# Nanobody edits against a betaproteobacterial cupin protein

The target was a cupin domain-containing protein from Betaproteobacteria, possibly a single domain of it. The site combined strands and loops near its N-terminus with a short helix further along the chain.

Target sequence: MVRRIVTIDNDQDRSFALADDHLQNPLLDPARPGFFRQKIWLTDSSPAVIHDLAWIDDVPELLEPLAGGSIFHIYQFPPDRVWLENIDAKKIASFYKSVNAEHAMQTEQNLHPYLQKTQTLDLCVILKGEISLILDKETVVLHEGDTVVQRATRHAWSNHSSTPCVIAISSHCAK

Starting nanobody: DVQLVESGGGLVQPGGSLRLSCAASESIASFKSMAWYRQGPGEQRELVAVIHIDGITWYADSVKGRFTISRDNAKNMVYLLMSNLRPEDTAVYYCNRDLRPPWGQGTQVTVSS

All structures and binding outcomes here were computed, and none was measured. Edited positions belong to the nanobody, which is numbered sequentially along its chain. Each candidate was built on, and compared with, the best design so far, called the baseline.

## 1. Lys32Asn/Ile56Leu

These edits fell in CDR1 and CDR2 of a starting design with no reliable pose, so the old contacts were unknown. The modelled interaction became far stronger, and this candidate became the baseline. Asn32 hydrogen-bonded to the backbone of target Ala17 and lay against Asp20, while Leu56 met target Phe16. Neither edit could be credited alone.

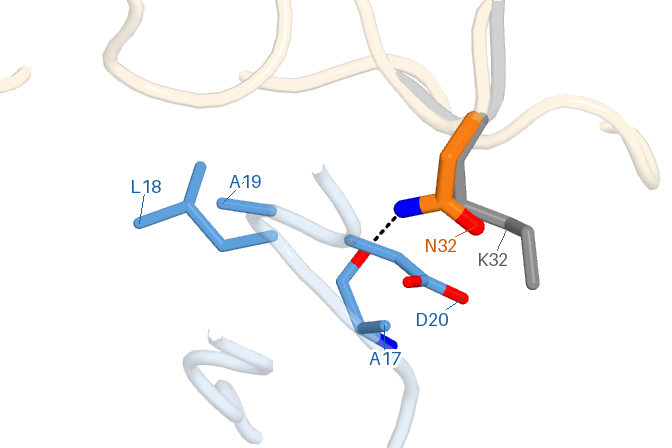
Lys32Asn near target Ala17 to Asp20, with old side chains gray, new ones orange and target residues blue. Throughout, dashed lines are the polar contacts of just the one model drawn; the text follows the consensus of the predictions, so the two can differ.

## 2. Leu56Glu/Pro101Trp

Leu56 had rested on target Phe16, and Pro101 in CDR3 on target Asp57. Computed binding went down, so the baseline stayed. Trp101 still touched Asp57. Glu56 traded Phe16 for a hydrogen bond to target Asn10, which the nanobody's Thr57 backbone released. Adding negative charge near an aspartate-rich surface may have contributed.

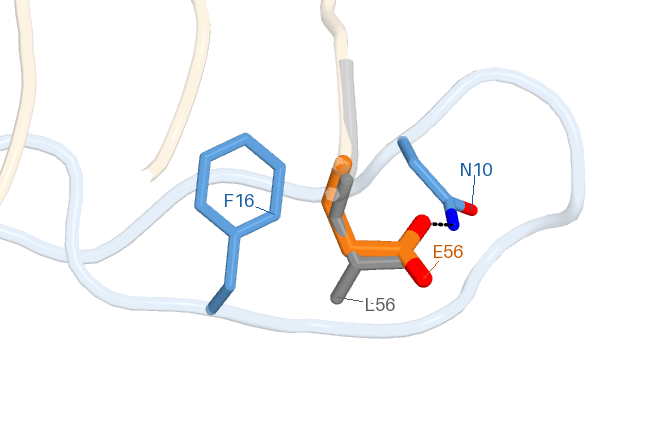
Leu56Glu with target Asn10 and Phe16.

## 3. Ser33Thr

Ser33 in CDR1 had lain against target Leu18 and hydrogen-bonded to its backbone. The candidate ranked far worse and was discarded. No dependable pose remained. Threonine keeps the hydroxyl but adds a methyl branch, which probably did not fit so close to the strand.

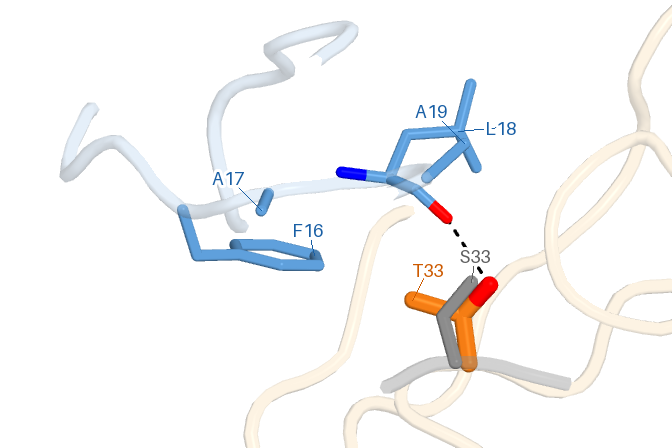
Ser33Thr beside target Phe16 to Ala19.

## 4. Leu56Asn/Trp58Arg/Asp98Gly

Leu56 had touched target Phe16, and Trp58 in CDR2 had contacted target Ile8, Asn10 and the Asp9 backbone. Asp98 in CDR3 had met target Ala19, Asp21 and the Asp20 backbone. Computed binding rose, and all three edits were kept.

Asn56 hydrogen-bonded to target Asn10, Arg58 preserved the tryptophan's contacts and added a salt bridge to target Asp52, and Gly98 made little contact. The nanobody's Thr57 and Tyr59 backbones bonded to target Asp11. Ser33 shifted its bond to target Ala17, while Asn32 lost its main contacts. Adding a positive charge and removing a negative one plausibly suited this acidic site, although no edit was isolated.

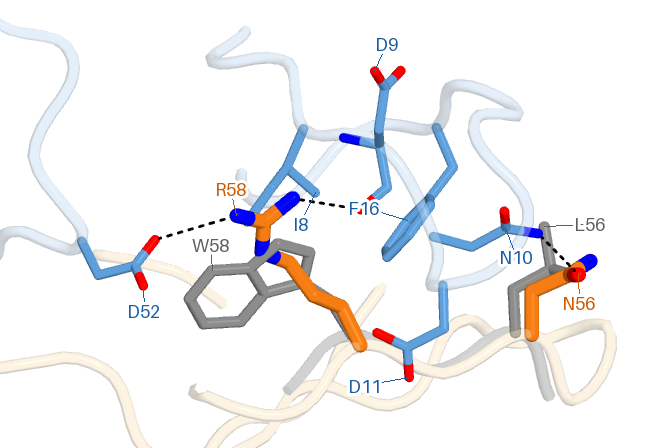
Trp58Arg and Leu56Asn with target Ile8 to Asp11, Phe16 and Asp52.

## 5. Pro101Ser

Pro101 had leaned on target Asp57. The modelled interaction strengthened, and serine joined the baseline. It only grazed target Gln24 and Asp57, and Arg58 lost its packing against target Asn10. These contacts did not explain the gain, though a less constrained CDR3 backbone might.

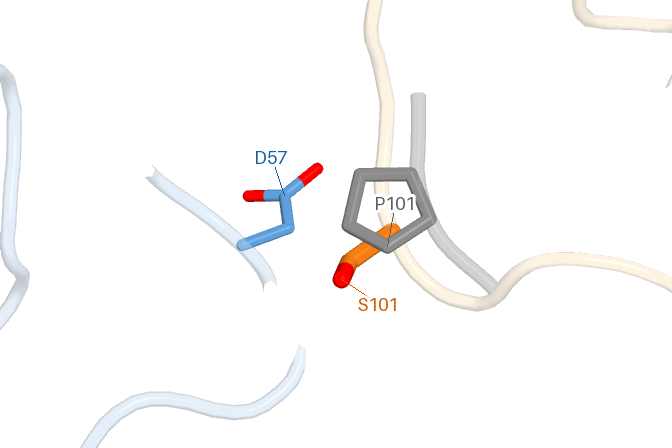
Pro101Ser beside target Asp57.

## 6. His52Ile/Ser101His

His52 in CDR2 had sat against target Phe16, while Ser101 was largely free. Together the edits were expected to hurt badly, and neither was kept. Ile52 still met Phe16 and His101 reached target Asp57. However, Ser33 stopped packing against target Leu18 and moved its hydrogen bond there from Ala17, and framework Gln44 left target Leu53. The nanobody may have settled less snugly.

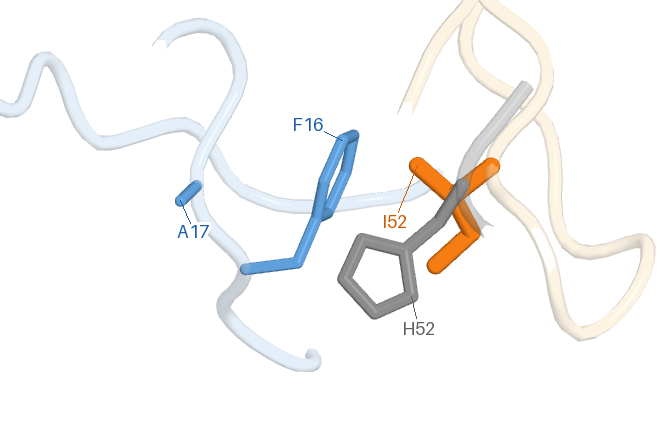
His52Ile with target Phe16 and Ala17.

## 7. His52Met

This edit alone replaced the histidine lying on target Phe16. It ranked worse, leaving the baseline unchanged. Met52 touched both Phe16 and Asn10 of the target, but Asn56 lost its bond to Asn10 and Ser33 shifted as in candidate 6. The flat, polar histidine ring apparently accommodated its neighbors better than either nonpolar replacement.

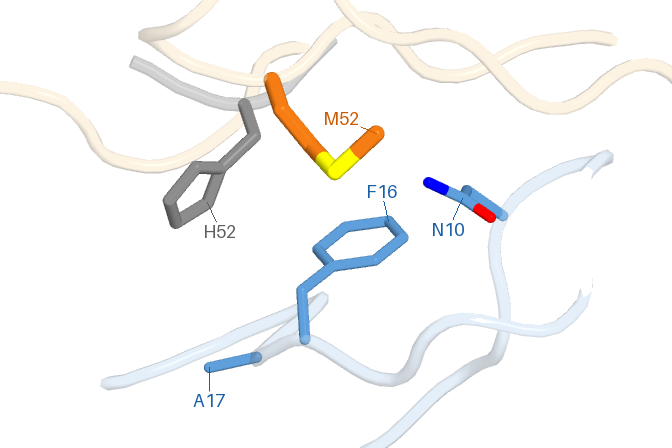
His52Met with target Asn10, Phe16 and Ala17.

## 8. Ser33Gly/Ser101Pro

Ser33 had engaged the target's Ala17 backbone and Leu18, while Ser101 had only brushed the surface. Computed binding fell, and both serines stayed. Gly33 offered no hydroxyl and scarcely reached Leu18. Pro101 returned to target Asp57, while Gln44 and Arg100 lost packing against target Leu53 and Gln24, respectively. Either edit could have contributed, since proline had already fared worse than serine at position 101.

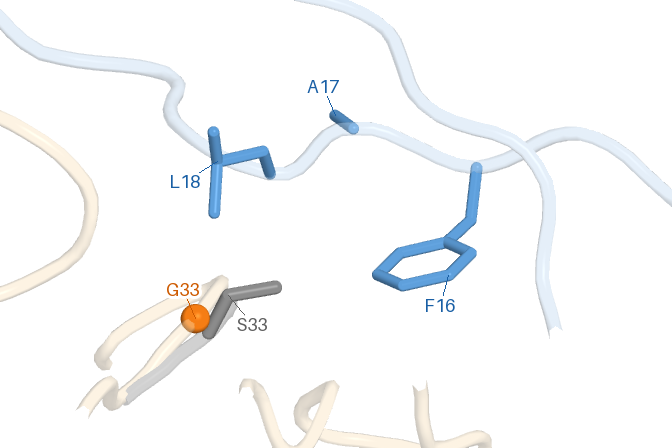
Ser33Gly beside target Phe16 to Leu18.

## 9. Asn32Lys

By this stage Asn32 made only slight contact with target Asp20. Restoring the original lysine strengthened the modelled interaction and set a new baseline. Lys32 lay against Asp20 and formed a salt bridge with it, which presumably outweighed repulsion from nearby target Arg3. Its replacement in candidate 1 had therefore not shown lysine to be unsuitable.

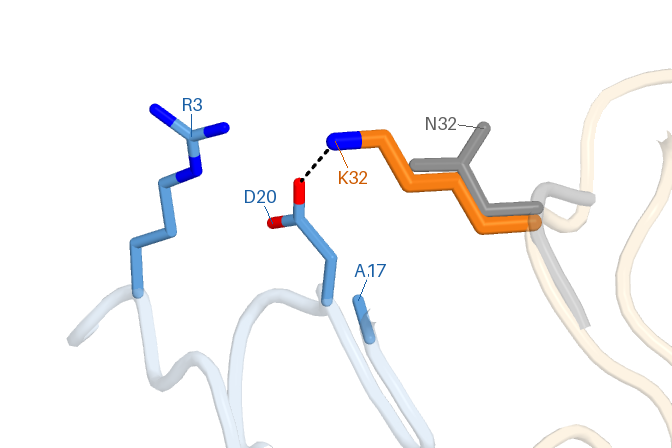
Asn32Lys with target Arg3, Ala17 and Asp20.

## 10. Val50Tyr/Gly98Ser/Leu99Gln

Val50 in CDR2 had covered target Phe16 and Leu18, and Gly98 had skimmed target Leu18 and Ala19. Leu99 in CDR3 had contacted target Trp41 and Ala54, with its backbone bonded to Arg4. Computed binding dropped sharply, and the edits were rejected. No trustworthy pose emerged. Crowding at position 50 or 98, or a polar amide in place of leucine, could each have been responsible.

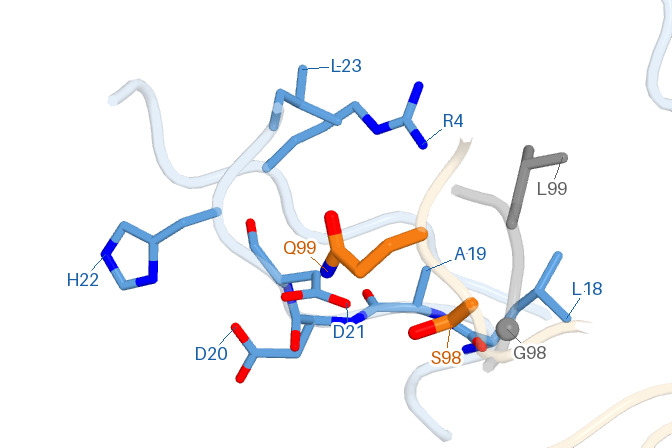
Leu99Gln and Gly98Ser overlaid on the baseline pose, with target Arg4 and Leu18 to Leu23.

## 11. Gly98Tyr

Gly98 had made minimal contact with target Leu18 and Ala19. The modelled interaction became much weaker, so glycine remained. Tyr98 pressed on Leu18, and His52 and Leu99 gained contacts. Yet Ser33 again shifted off target Ala17, and framework Arg45 lost its backbone pairing with target Ala54. The ring seemed to displace the nanobody rather than fill a vacancy.

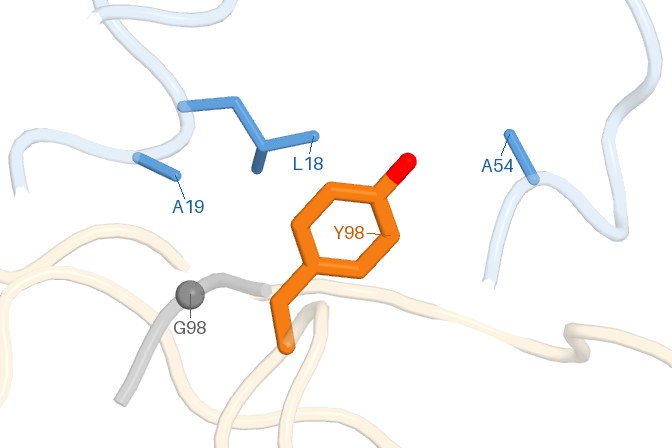
Gly98Tyr with target Leu18, Ala19 and Ala54.

## 12. Arg100Lys

Arg100 in CDR3 had formed a salt bridge with target Asp21 and hydrogen bonds with Gln24 and the His22 backbone. The edit was expected to hurt and was not adopted. Lys100 kept the salt bridge but lost those hydrogen bonds, and a new bond from Ser101 to target Asp57 did not compensate. Arginine's broad guanidinium group probably mattered beyond its charge.

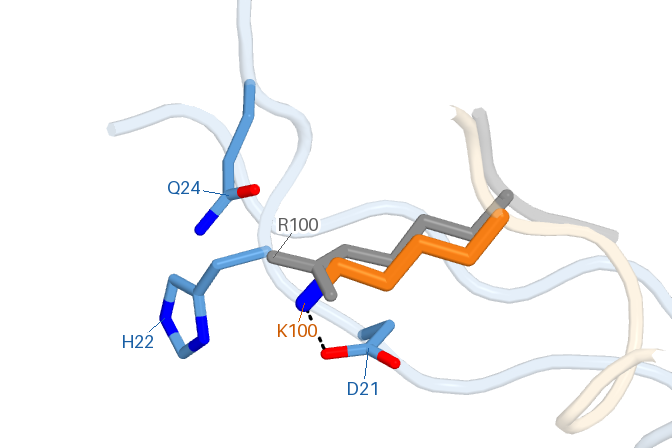
Arg100Lys with target Asp21, His22 and Gln24.

## 13. Leu99Tyr

Leu99 had nestled against target Trp41 and Ala54, with a backbone bond to Arg4. Computed binding was essentially unchanged, and leucine was retained. Tyr99 kept those contacts, reached target Leu18 and Ile56, and hydrogen-bonded to the target's Trp55 backbone. Framework Trp103, however, lost its packing against target Asp57. There appeared to be room for a ring, but no net benefit.

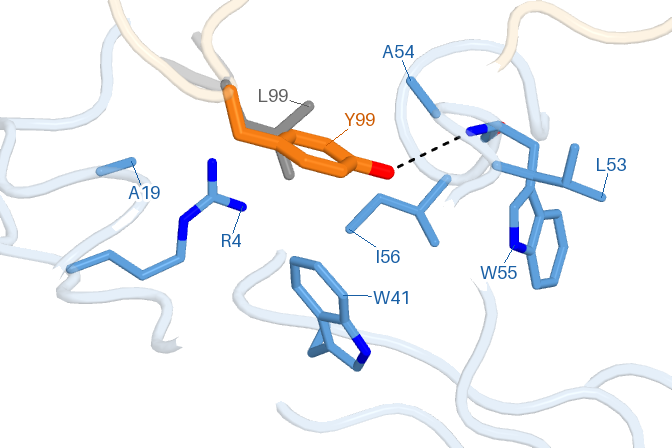
Leu99Tyr with target Arg4, Ala19, Trp41 and Leu53 to Ile56.

## 14. His52Tyr/Thr57Lys/Leu99Phe

His52 had touched target Phe16, Thr57 in CDR2 had paired backbones with target Asp11, and Leu99 had met target Arg4, Trp41 and Ala54. This combination ranked far below the baseline and was set aside. Its pose could not be established. Because position 99 had tolerated tyrosine, the CDR2 edits were likelier causes, though this was untested.

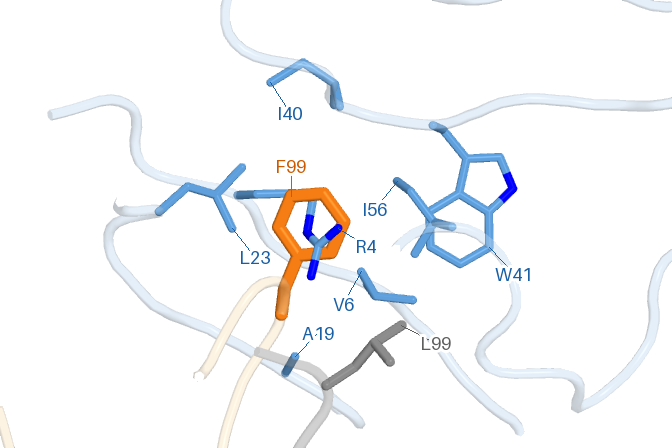
Leu99Phe overlaid on the baseline pose, with target residues including Arg4, Trp41 and Ile56.

## 15. Val50Met/His52Met

Both old residues had contacted target Phe16, and Val50 also touched Leu18. Computed binding fell steeply, and the baseline held. No convincing pose was found. Met52 alone had caused a smaller decline, suggesting that a longer side chain at position 50 added crowding.

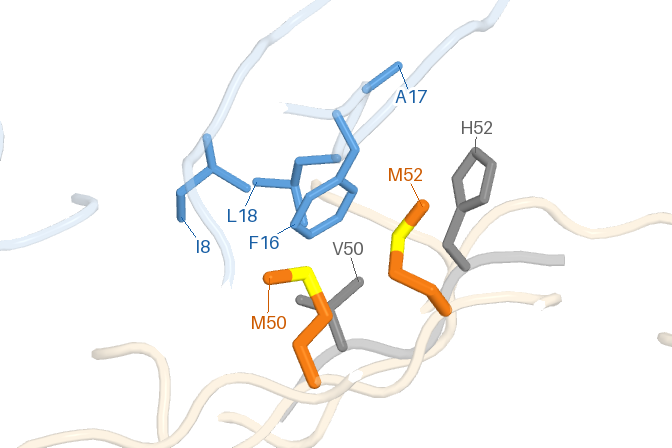
Val50Met and His52Met with target Ile8 and Phe16 to Leu18.

## 16. Ser33Met

Ser33 had hydrogen-bonded to the target's Ala17 backbone and rested on Leu18. The modelled interaction weakened greatly, and serine was kept. Met33 touched both residues without the hydrogen bond, and Lys32 lost its salt bridge to target Asp20. New bonds from Arg45 and Ser101 to the target's helix did not offset this. As with threonine, extra bulk probably disturbed a close fit.

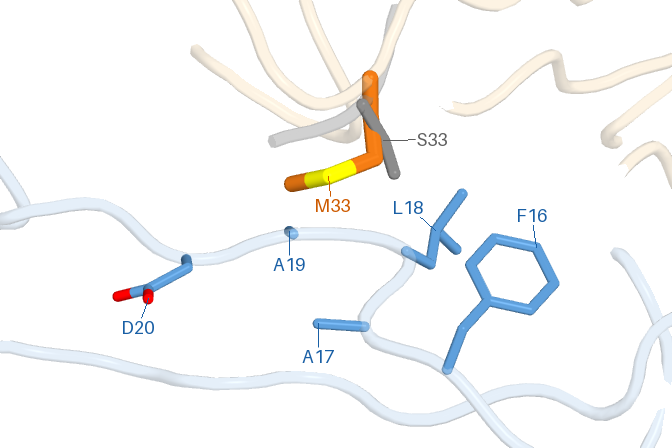
Ser33Met beside target Phe16 to Asp20.

## The best design

Candidate 9 ranked best overall, far above the start, and had a confidently predicted interface. Its net edits were Ile56Asn/Trp58Arg/Asp98Gly/Pro101Ser.

Final nanobody: DVQLVESGGGLVQPGGSLRLSCAASESIASFKSMAWYRQGPGEQRELVAVIHIDGNTRYADSVKGRFTISRDNAKNMVYLLMSNLRPEDTAVYYCNRGLRSPWGQGTQVTVSS

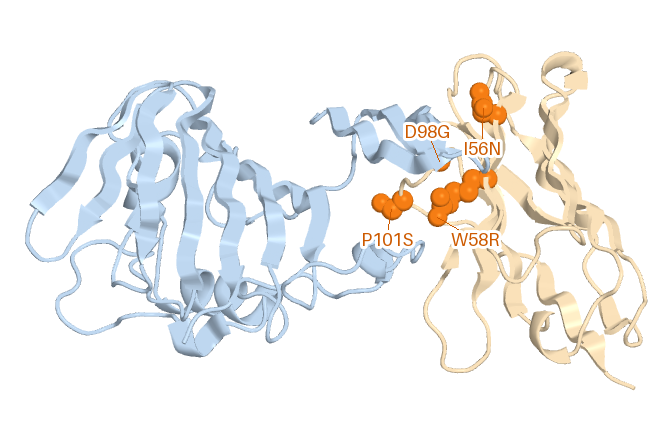
The final complex, with the target pale blue, the nanobody pale orange and side chains differing from the start as orange spheres.

## What the predictions favor

The predictions favor positive side chains facing the target's aspartates: Lys32 at Asp20, Arg58 at Asp52, and Arg100 at Asp21, where lysine is a poorer substitute. The nanobody's Arg45, Lys64 and Arg97 add salt bridges but were never varied.

Along the target's Phe16 to Ala19 strand, a close fit is preferred: Ser33 with its small hydroxyl, compact Val50, the His52 ring and minimal Gly98. Position 99 suits leucine or tyrosine against target Trp41 and Ala54, and position 101 favors serine over proline. Neutral Asn56 bonds to target Asn10, although its benefit was not isolated.

Backbone pairing from the nanobody's Arg45, Leu47 and Thr57 to target Ala54, Asp52 and Asp11 appears worth preserving. The predictions argue against added bulk at positions 33, 50 and 98, replacing His52, and probably acidic residues at 56 or 98. Extra contacts alone did not reliably raise computed binding.